# Tuning a minibinder against NusA

The target was transcription elongation factor NusA from the TACK group.

Target sequence: MVKIPLDYICVKTGILCPRCHRLVESGKVSKEEIPIMKALIELEEDKEFKQLKDVTYYKAIVGKDLIVIIVKSGGADQLVLKRAAKALSDALGKRVQIVEQTGDQKRLAAELLSPVRINGVNTVWLPDGSTEYIVRISRYELRSLPAKIEVLEEILSKMLGSTARIRAE

Starting binder: MKTKFIEFPGTPFSVVLDRENVHMIIIKGGKPYIFQMDKSDPNWEKKIDFMMEEVEDIERRMQ

Modelled complex:
Amino acid sequence: MVKIPLDYICVKTGILCPRCHRLVESGKVSKEEIPIMKALIELEEDKEFKQLKDVTYYKAIVGKDLIVIIVKSGGADQLVLKRAAKALSDALGKRVQIVEQTGDQKRLAAELLSPVRINGVNTVWLPDGSTEYIVRISRYELRSLPAKIEVLEEILSKMLGSTARIRAE
Amino acid sequence: MKTKFIEFPGTPFSVVLDRENVHMIIIKGGKPYIFQMDKSDPNWEKKIDFMMEEVEDIERRMQ
């Protein structure tokens, strides 16, 4: 089975046991992730998507018109994951993108902004000790972004764990 | 290799170069902002105006 942070039965039924209830109540798992995990488990029941058994679900970030699902693909084929994202989009009514979990911030940003290429990512150390990220793109590709810039900045900030801004240069 | 410190007299800028990175330091309102980028980033020397704009934007958001 695809690995998820809640019990399979709790996700399937929508009725949380005390352990899963505490995970959601504490904020370790968001309530809005439950329908996403349910759709993922149900998709695995289809023979076409059996490779999802090798996938580990890490997190989903729900934006206004985009859902980003962060996974470790394991042995699952990338073409299968692309078809899974399409099927999940149909089931969830929002565009779905599946992104590989990595520590490489440039790679995460590049996957989110595809097909727009990034020129680079700057780390900014602020005087209060916090950090911000600036993702630089070509001004000539600004209109080719896959969603509104504000939506992408919000998702990027959640993916990177600190405020992220996109700048055309 | 050695660390190099470059001042720009009359400006709030200084630059620290080490083996792999450029650290551009901007002092605004007595507070340091540090921009880190890879030395392989082309034209990093010409990005000073861009970085000043980013500092001002950050300060507006933190008000």
């Amino acid at each position: 089975m695809v690995k998820i942070p809640l019990d399979y039965i709790c996700v399937k039924t929508g009725i949380l046991c005390p352990r899963c209830h505490r995970l959601v109540e504490s904020g370790k798992v968001s309530k809005e992730e439950i329908p996403i995990m349910k759709a993922l488990i149900e998709l695995e029941e289809d023979k076409e998507f059996k490779q999802l058994k090798d996938v580990t679900y890490y997190k989903a970030i729900v934006g206004k018109d985009l859902i980003v699902i962060i996974v470790k693909s394991g042995g699952a084929d990338q073409l299968v994951l692309k078809r899974a994202a399409k099927a999940l989009s149909d089931a969830l009514g929002k565009r779905v993108q599946i992104v590989e979990q990595t520590g490489d911030q440039k790679r995460l940003a590049a996957e989110l902004l595809s097909p727009v290429r990034i020129n680079g990512v700057n780390t900014v150390w602020l005087p209060d000790g916090s950090t911000e990220y600036i993702v630089r793109i070509s001004r000539y590709e600004l209109r080719s972004l896959p969603a509104k810039i504000e939506v992408l900045e919000e998702i990027l900030s959640k993916m990177l764990g600190s405020t992220a801004r996109i700048r055309a240069e | 290799m050695k660390t190099k410190f470059i001042e720009f007299p009359g400006t709030p800028f200084s630059v620290v170069l080490d083996r792999e990175n450029v650290h551009m330091i901007i002092i605004k309102g007595g507070k340091p902002y540090i921009f880190q980028m890879d030395k392989s980033d082309p034209n990093w020397e010409k990005k000073i105006d861009f970085m000043m704009e980013e500092v001002e934007d950050i300060e507006r958001r933190m008000q």

Every structure and outcome described here was computed, so the comparisons reflect predictions rather than measured affinities.

## Candidate 1: Y33L and K47E

The starting binder served as the template, the best design so far, but had no reliable pose from which to read contacts. Y33L replaced an aromatic ring on its fourth strand with leucine, and K47E reversed a charge on its helix. The pair was predicted to impair binding and was dropped. The pose remained uncertain, and neither mutation could be singled out.

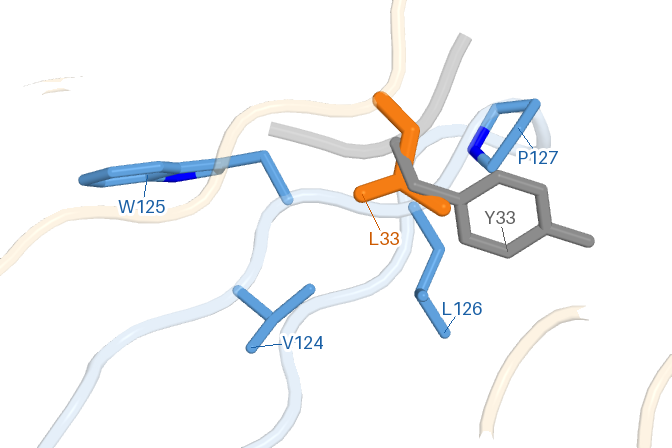
Y33L is shown with the old side chain in gray, the new one in orange, and target Val124, Trp125, Leu126 and Pro127 in blue. These views use one predicted model apiece and draw its polar contacts as dashes; the text follows the consensus of the predictions, so the two can differ.

## Candidate 2: I34V

I34V trimmed a carbon from binder Ile34, a fourth-strand residue with no established partner. Predicted binding was essentially unchanged, and the template stayed. This conservative swap left the binder's placement unresolved.

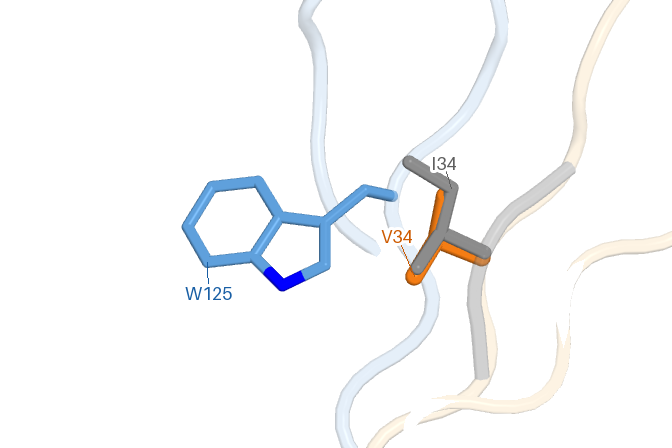
The I34V mutation appears beside target Trp125.

## Candidate 3: D41Q and I58T

D41Q neutralized an aspartate in a binder loop, while I58T made a helix residue smaller and more polar. Neither original residue had dependable contacts. Together they were predicted to impair binding, so both were discarded. Without a trustworthy pose, the cause stayed unclear.

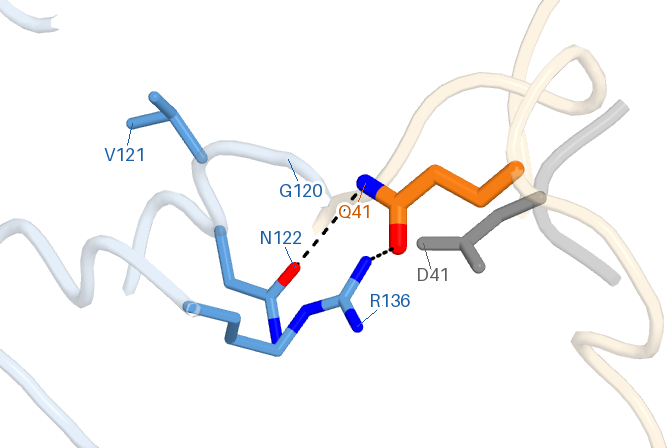
D41Q is drawn with target Gly120, Val121, Asn122 and Arg136.

## Candidate 4: Q36K

On the binder's fourth strand, Q36K put a positive charge in place of a glutamine whose partners were unknown. The mutation was predicted to leave binding about the same and was not kept. The model still could not place the binder with confidence.

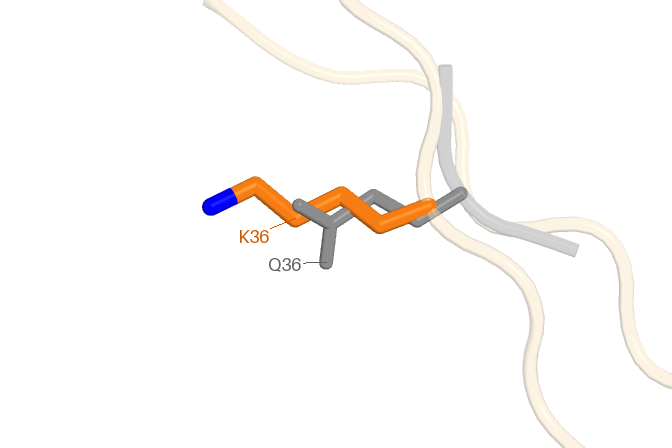
Q36K is shown with the old binder laid onto the new pose and no target residue close enough to draw.

## Candidate 5: K31H and I34R

K31H exchanged lysine for histidine, and I34R replaced a hydrophobic side chain with a charged one. Both sat on the binder's fourth strand, without assignable contacts. This combination was predicted to impair binding, leaving the template in place. No credible pose emerged to explain why.

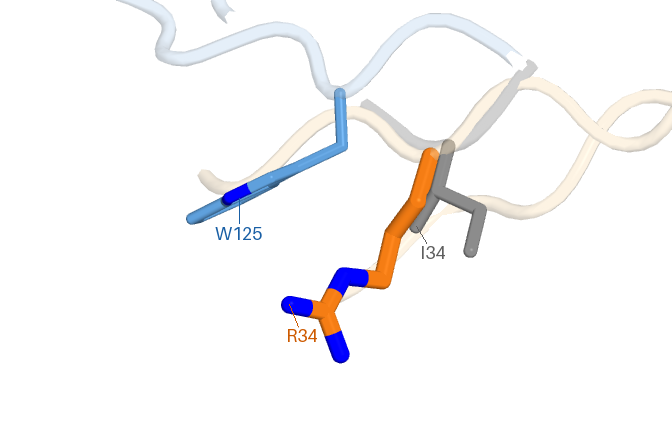
A close-up shows I34R with target Trp125.

## Candidate 6: I34L and I58F

I34L shifted a side-chain branch on the binder's fourth strand, and I58F added an aromatic ring to its helix. What either isoleucine touched was uncertain. The mutations were predicted to impair binding and were set aside. Both preserved hydrophobic character, but the unsettled pose offered no way to judge their fit.

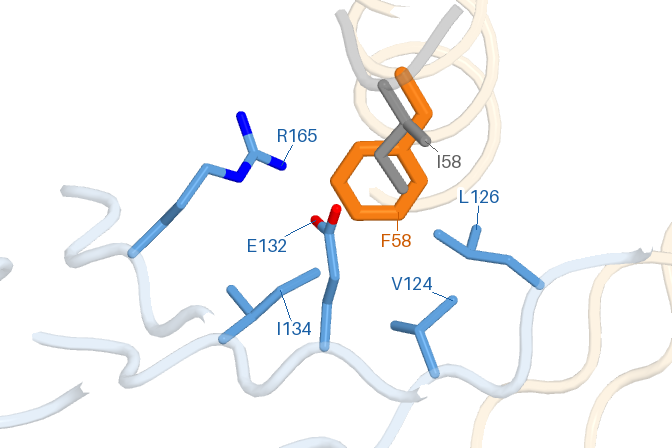
I58F appears among target Val124, Leu126, Glu132, Ile134 and Arg165.

## Candidate 7: K47R

K47R swapped a lysine on the binder's helix, with no known partner, for arginine. It made little difference to predicted binding, so the starting design remained the template. The charge was preserved, and the pose was still in doubt.

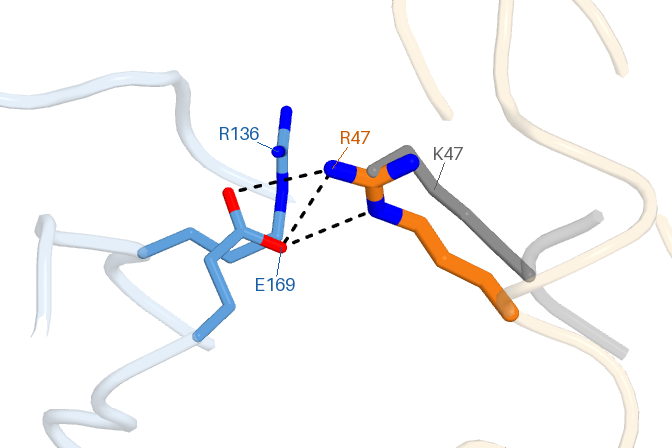
K47R is pictured with target Arg136 and Glu169.

## Candidate 8: V22I and E54Q

V22I enlarged a residue on the binder's third strand, and E54Q turned a helix glutamate into its neutral amide. Neither had defined contacts beforehand. The pair was predicted to improve binding greatly, and this candidate became the template.

The binder now adopted a confident pose. Its Gln54 lay against target Arg167 and hydrogen-bonded to it, while its Ile22 made no consistent target contact. Glutamine may have suited that spot because an amide is less costly to shield from water than a carboxylate. Isoleucine may also have helped the binder's internal packing. Since the mutations arrived together, neither could claim the gain.

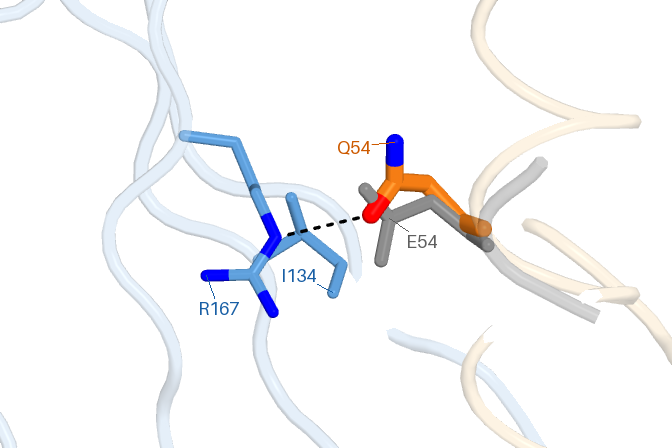
E54Q is shown alongside target Ile134 and Arg167.

## Candidate 9: M51F

M51F placed a rigid ring on the binder's helix, where the flexible Met51 had no persistent contact with the target. The change was predicted to improve binding and was carried forward.

Phe51 rested against target Asn122. Elsewhere, binder Phe35 gained contact with target Ile134, while binder Ile58 lost contact with target Glu132. The ring plausibly filled space that methionine had left open, adjusting how the surfaces met.

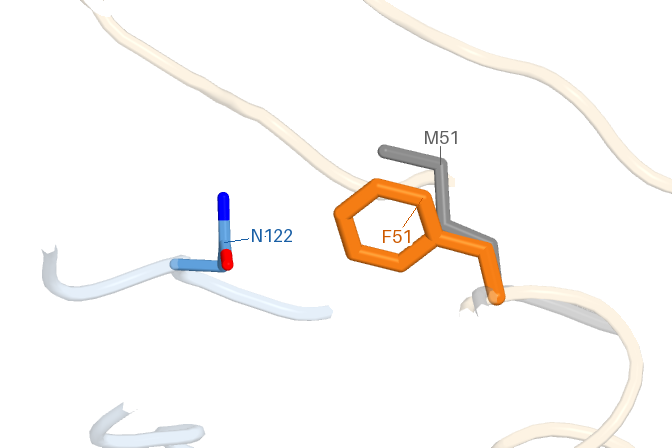
The M51F mutation is drawn next to target Asn122.

## Candidate 10: S14T

S14T added a methyl group to Ser14, on the binder's second strand and without a regular target partner. Binding was predicted to improve, and Thr14 joined the template.

Threonine did not engage the target either, and the contact between binder Phe35 and target Ile134 disappeared, so the interface did not explain the gain. One possibility is that threonine, whose branched side chain favors strands, steadied the binder's fold.

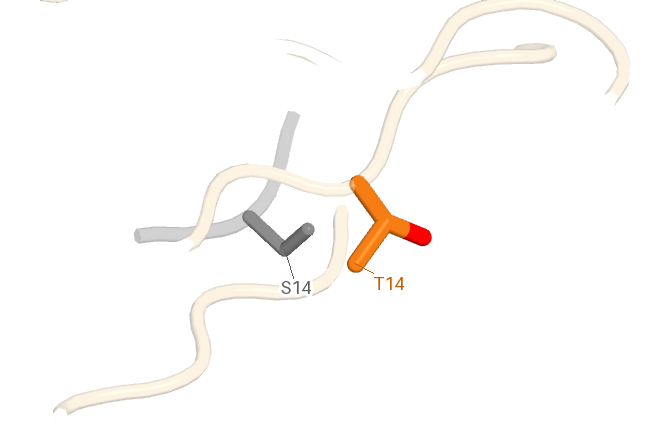
S14T appears with the old binder laid onto the new pose, with no target residue near enough to include.

## Candidate 11: Y33L and D38V

Y33L altered the binder's fourth-strand tyrosine, which leaned on target Leu126 and Pro127. D38V removed a loop aspartate that formed a salt bridge with target Lys106. These mutations were predicted to impair binding severely and were rejected.

Leu33 kept the same partners, but Val38 lost touch with the target. New contacts from binder Phe35, Gln36 and Met62 to target Ile134, Thr123 and Pro127, respectively, did not compensate. The broken salt bridge was a likely cause, although Y33L, also part of the unfavorable first candidate, may have contributed.

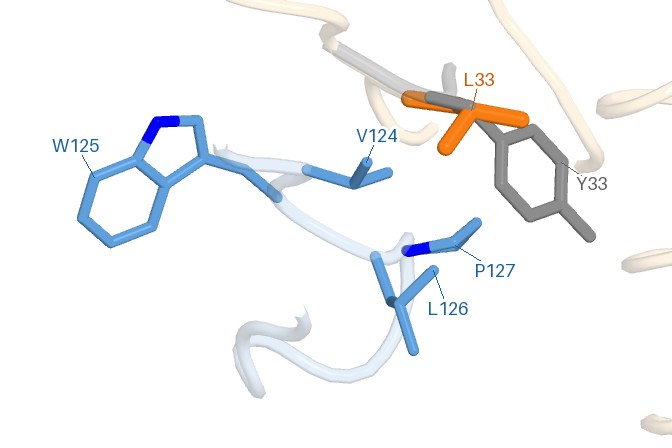
Y33L is shown against target Val124, Trp125, Leu126 and Pro127.

## Candidate 12: R61V

R61V put a short hydrophobic residue on the binder's helix. Arg61 had formed a salt bridge with target Glu132 and lain along target Arg165, close to the positive charges of both Arg165 and Arg167. Valine was predicted to impair binding sharply, so arginine stayed.

The variant had no reliable pose. Arginine's reach and its pairing with Glu132 apparently outweighed any repulsion, and valine's poor fit in helices may have added to the cost.

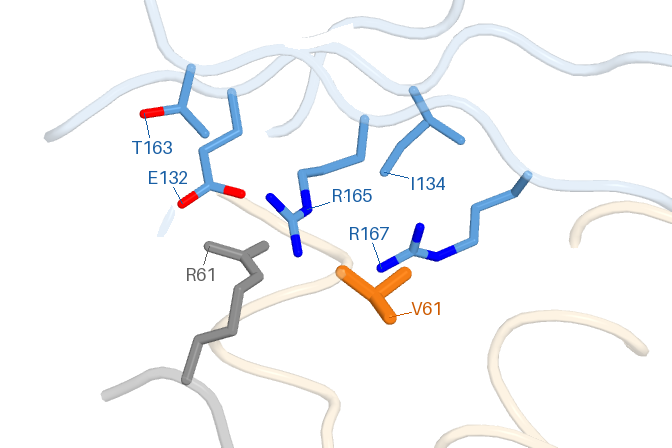
The R61V variant is laid onto the earlier design's pose, with target Glu132, Ile134, Thr163, Arg165 and Arg167.

## Candidate 13: F50L

F50L shrank Phe50, a binder helix residue nestled among target Ile134, Arg136, Arg167 and Glu169. The substitution was predicted to impair binding greatly and was not adopted.

Leu50 only grazed Glu169. Charged side chains have hydrocarbon stems that a broad ring can cover, and leucine was probably too small to span this patch, despite being hydrophobic.

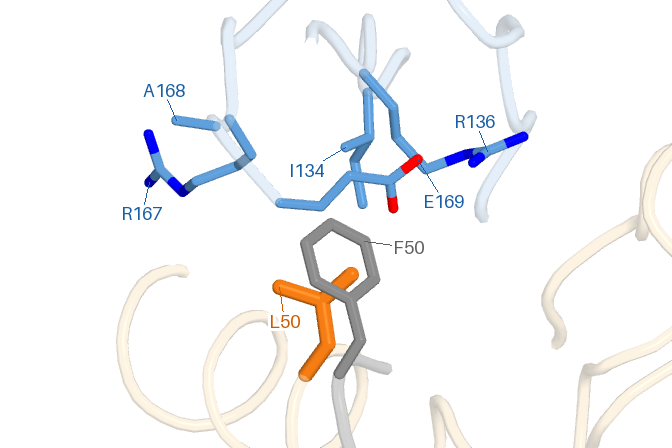
F50L is drawn amid target Ile134, Arg136, Arg167, Ala168 and Glu169.

## Candidate 14: Q36K

Q36K was tried on the current template, where binder Gln36 rested on target Trp125. Its backbone hydrogen-bonded to target Asn122 and to the backbone of target Thr123. Lysine was predicted to have little effect on binding, and the template kept glutamine.

All those contacts survived. The tolerance made sense, because the hydrogen bonds came from the main chain, and lysine's stem could lie against tryptophan much as glutamine's had.

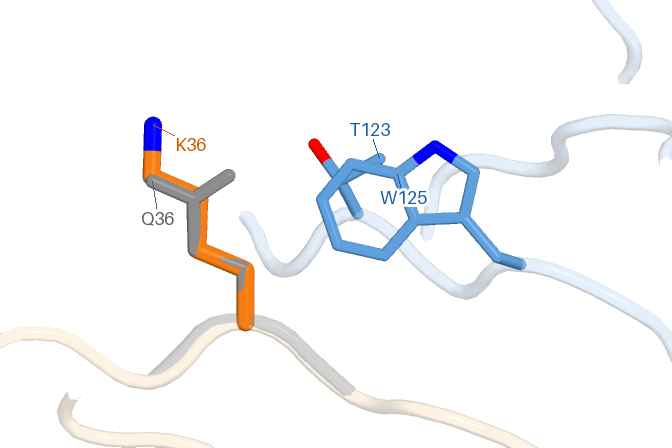
Q36K appears with target Thr123 and Trp125.

## Candidate 15: F35R and F50N

F35R put a charge on the binder's fourth strand, where Phe35 touched target Val124. F50N substituted a small amide for the helix ring that covered target Ile134, Arg136, Arg167 and Glu169. The pair was predicted to impair binding heavily, and both phenylalanines were retained.

The binder could no longer be placed with confidence, probably because it had lost hydrophobic packing. Given the result for F50L, losing Phe50 might have been enough, so the separate effect of F35R remained unknown.

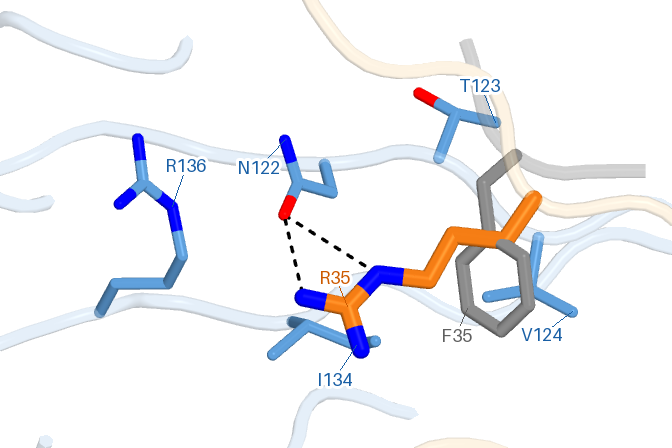
F35R is pictured with target Asn122, Thr123, Val124, Ile134 and Arg136.

## Candidate 16: Q36K and F51M

Q36K again changed the binder strand residue that met target Asn122, Thr123 and Trp125. F51M restored the original helix methionine in place of the ring touching Asn122. Together they were predicted to impair binding markedly, and the template stood.

No dependable pose remained. Because Q36K alone had been neutral, suspicion fell on F51M. Yet candidate 8 had held a confident pose with Met51, so the size of the loss may have depended on the other mutations present.

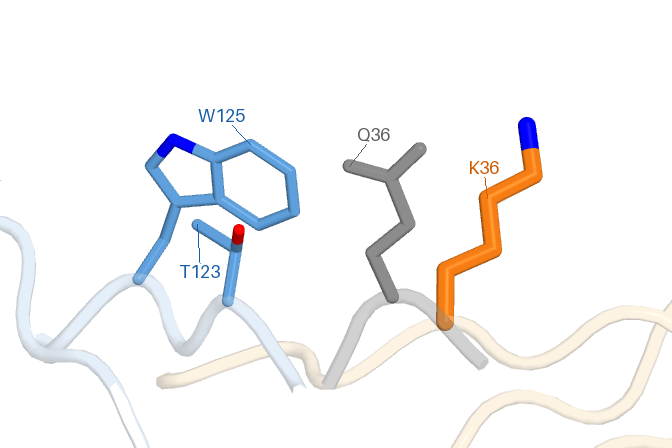
Q36K is shown near target Thr123 and Trp125, with the variant laid onto the earlier design's pose.

## Candidate 17: R61H

R61H replaced the binder helix arginine that paired with target Glu132 and rested against target Arg165. Histidine was predicted to impair binding strongly and was discarded.

As with valine, the pose became uncertain. Histidine is shorter than arginine and mostly uncharged at neutral pH, so both results suggested a need for a long, positive side chain that could reach Glu132.

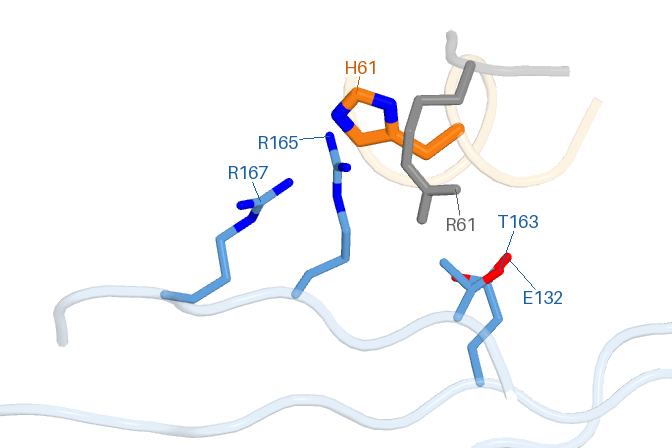
The R61H variant is overlaid on the earlier design's pose, beside target Glu132, Thr163, Arg165 and Arg167.

## Candidate 18: F51I

F51I exchanged the binder helix ring that contacted target Asn122 for a branched aliphatic side chain. It was predicted to impair binding by a wide margin, so Phe51 remained.

Ile51 made no lasting target contact, although binder Phe35 regained its contact with target Ile134. Neither isoleucine nor methionine had engaged Asn122, which suggested that the flat ring supplied a fit that hydrophobicity alone did not.

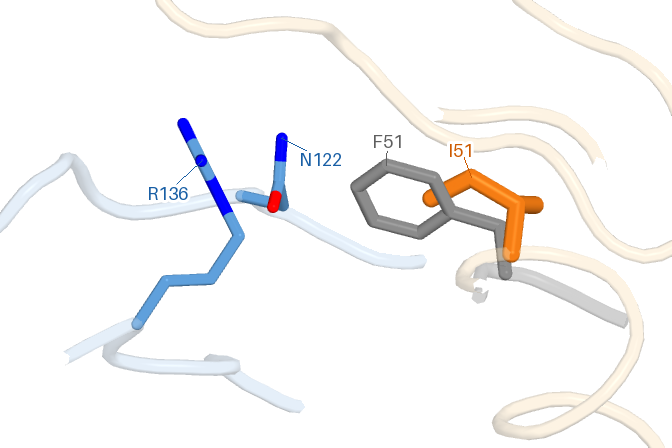
F51I is displayed with target Asn122 and Arg136.

## The final design

The best design was candidate 10, which carried S14T, V22I, M51F and E54Q. It had a confident modelled interface and was predicted to bind far better than the starting binder.

Final sequence: MKTKFIEFPGTPFTVVLDRENIHMIIIKGGKPYIFQMDKSDPNWEKKIDFFMEQVEDIERRMQ

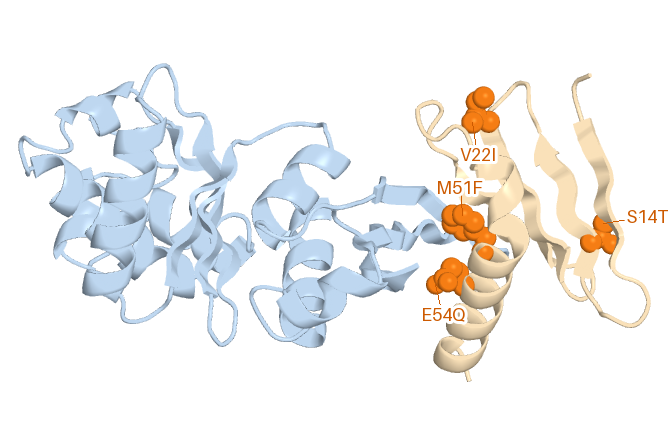
The whole final complex shows the target in pale blue and the binder in pale orange, with side chains that differ from the start as orange spheres.

## What this target wants from a binder

The predictions favored a binder that paired its fourth strand with a target strand. Binder Ile34 and Gln36 made backbone hydrogen bonds to target Trp125 and Thr123, and position 36 accepted either glutamine or lysine. Alongside them, binder Lys31, Tyr33, Phe35 and Ile58 covered the hydrophobic patch of target Val124, Leu126 and Pro127.

The clearest preferences lay on the binder's helix: an aromatic ring at position 50 to span target Ile134 and its charged neighbors, another at 51 against target Asn122, and arginine at 61 to reach target Glu132. Neutral Gln54, facing target Arg167, was favored together with binder Ile22, while binder Thr14 seemed to help indirectly.

Complementary charges completed the modelled interface. Binder Asp38, Asp41, Lys47 and Asp57 paired with target Lys106, Arg136, Glu169 and Arg167, respectively, although none of these bridges was removed in isolation.

The predictions argued against replacing the rings at binder positions 50 and 51 with smaller or aliphatic side chains, putting a short neutral residue at 61, and, less certainly, removing the negative charge at 38.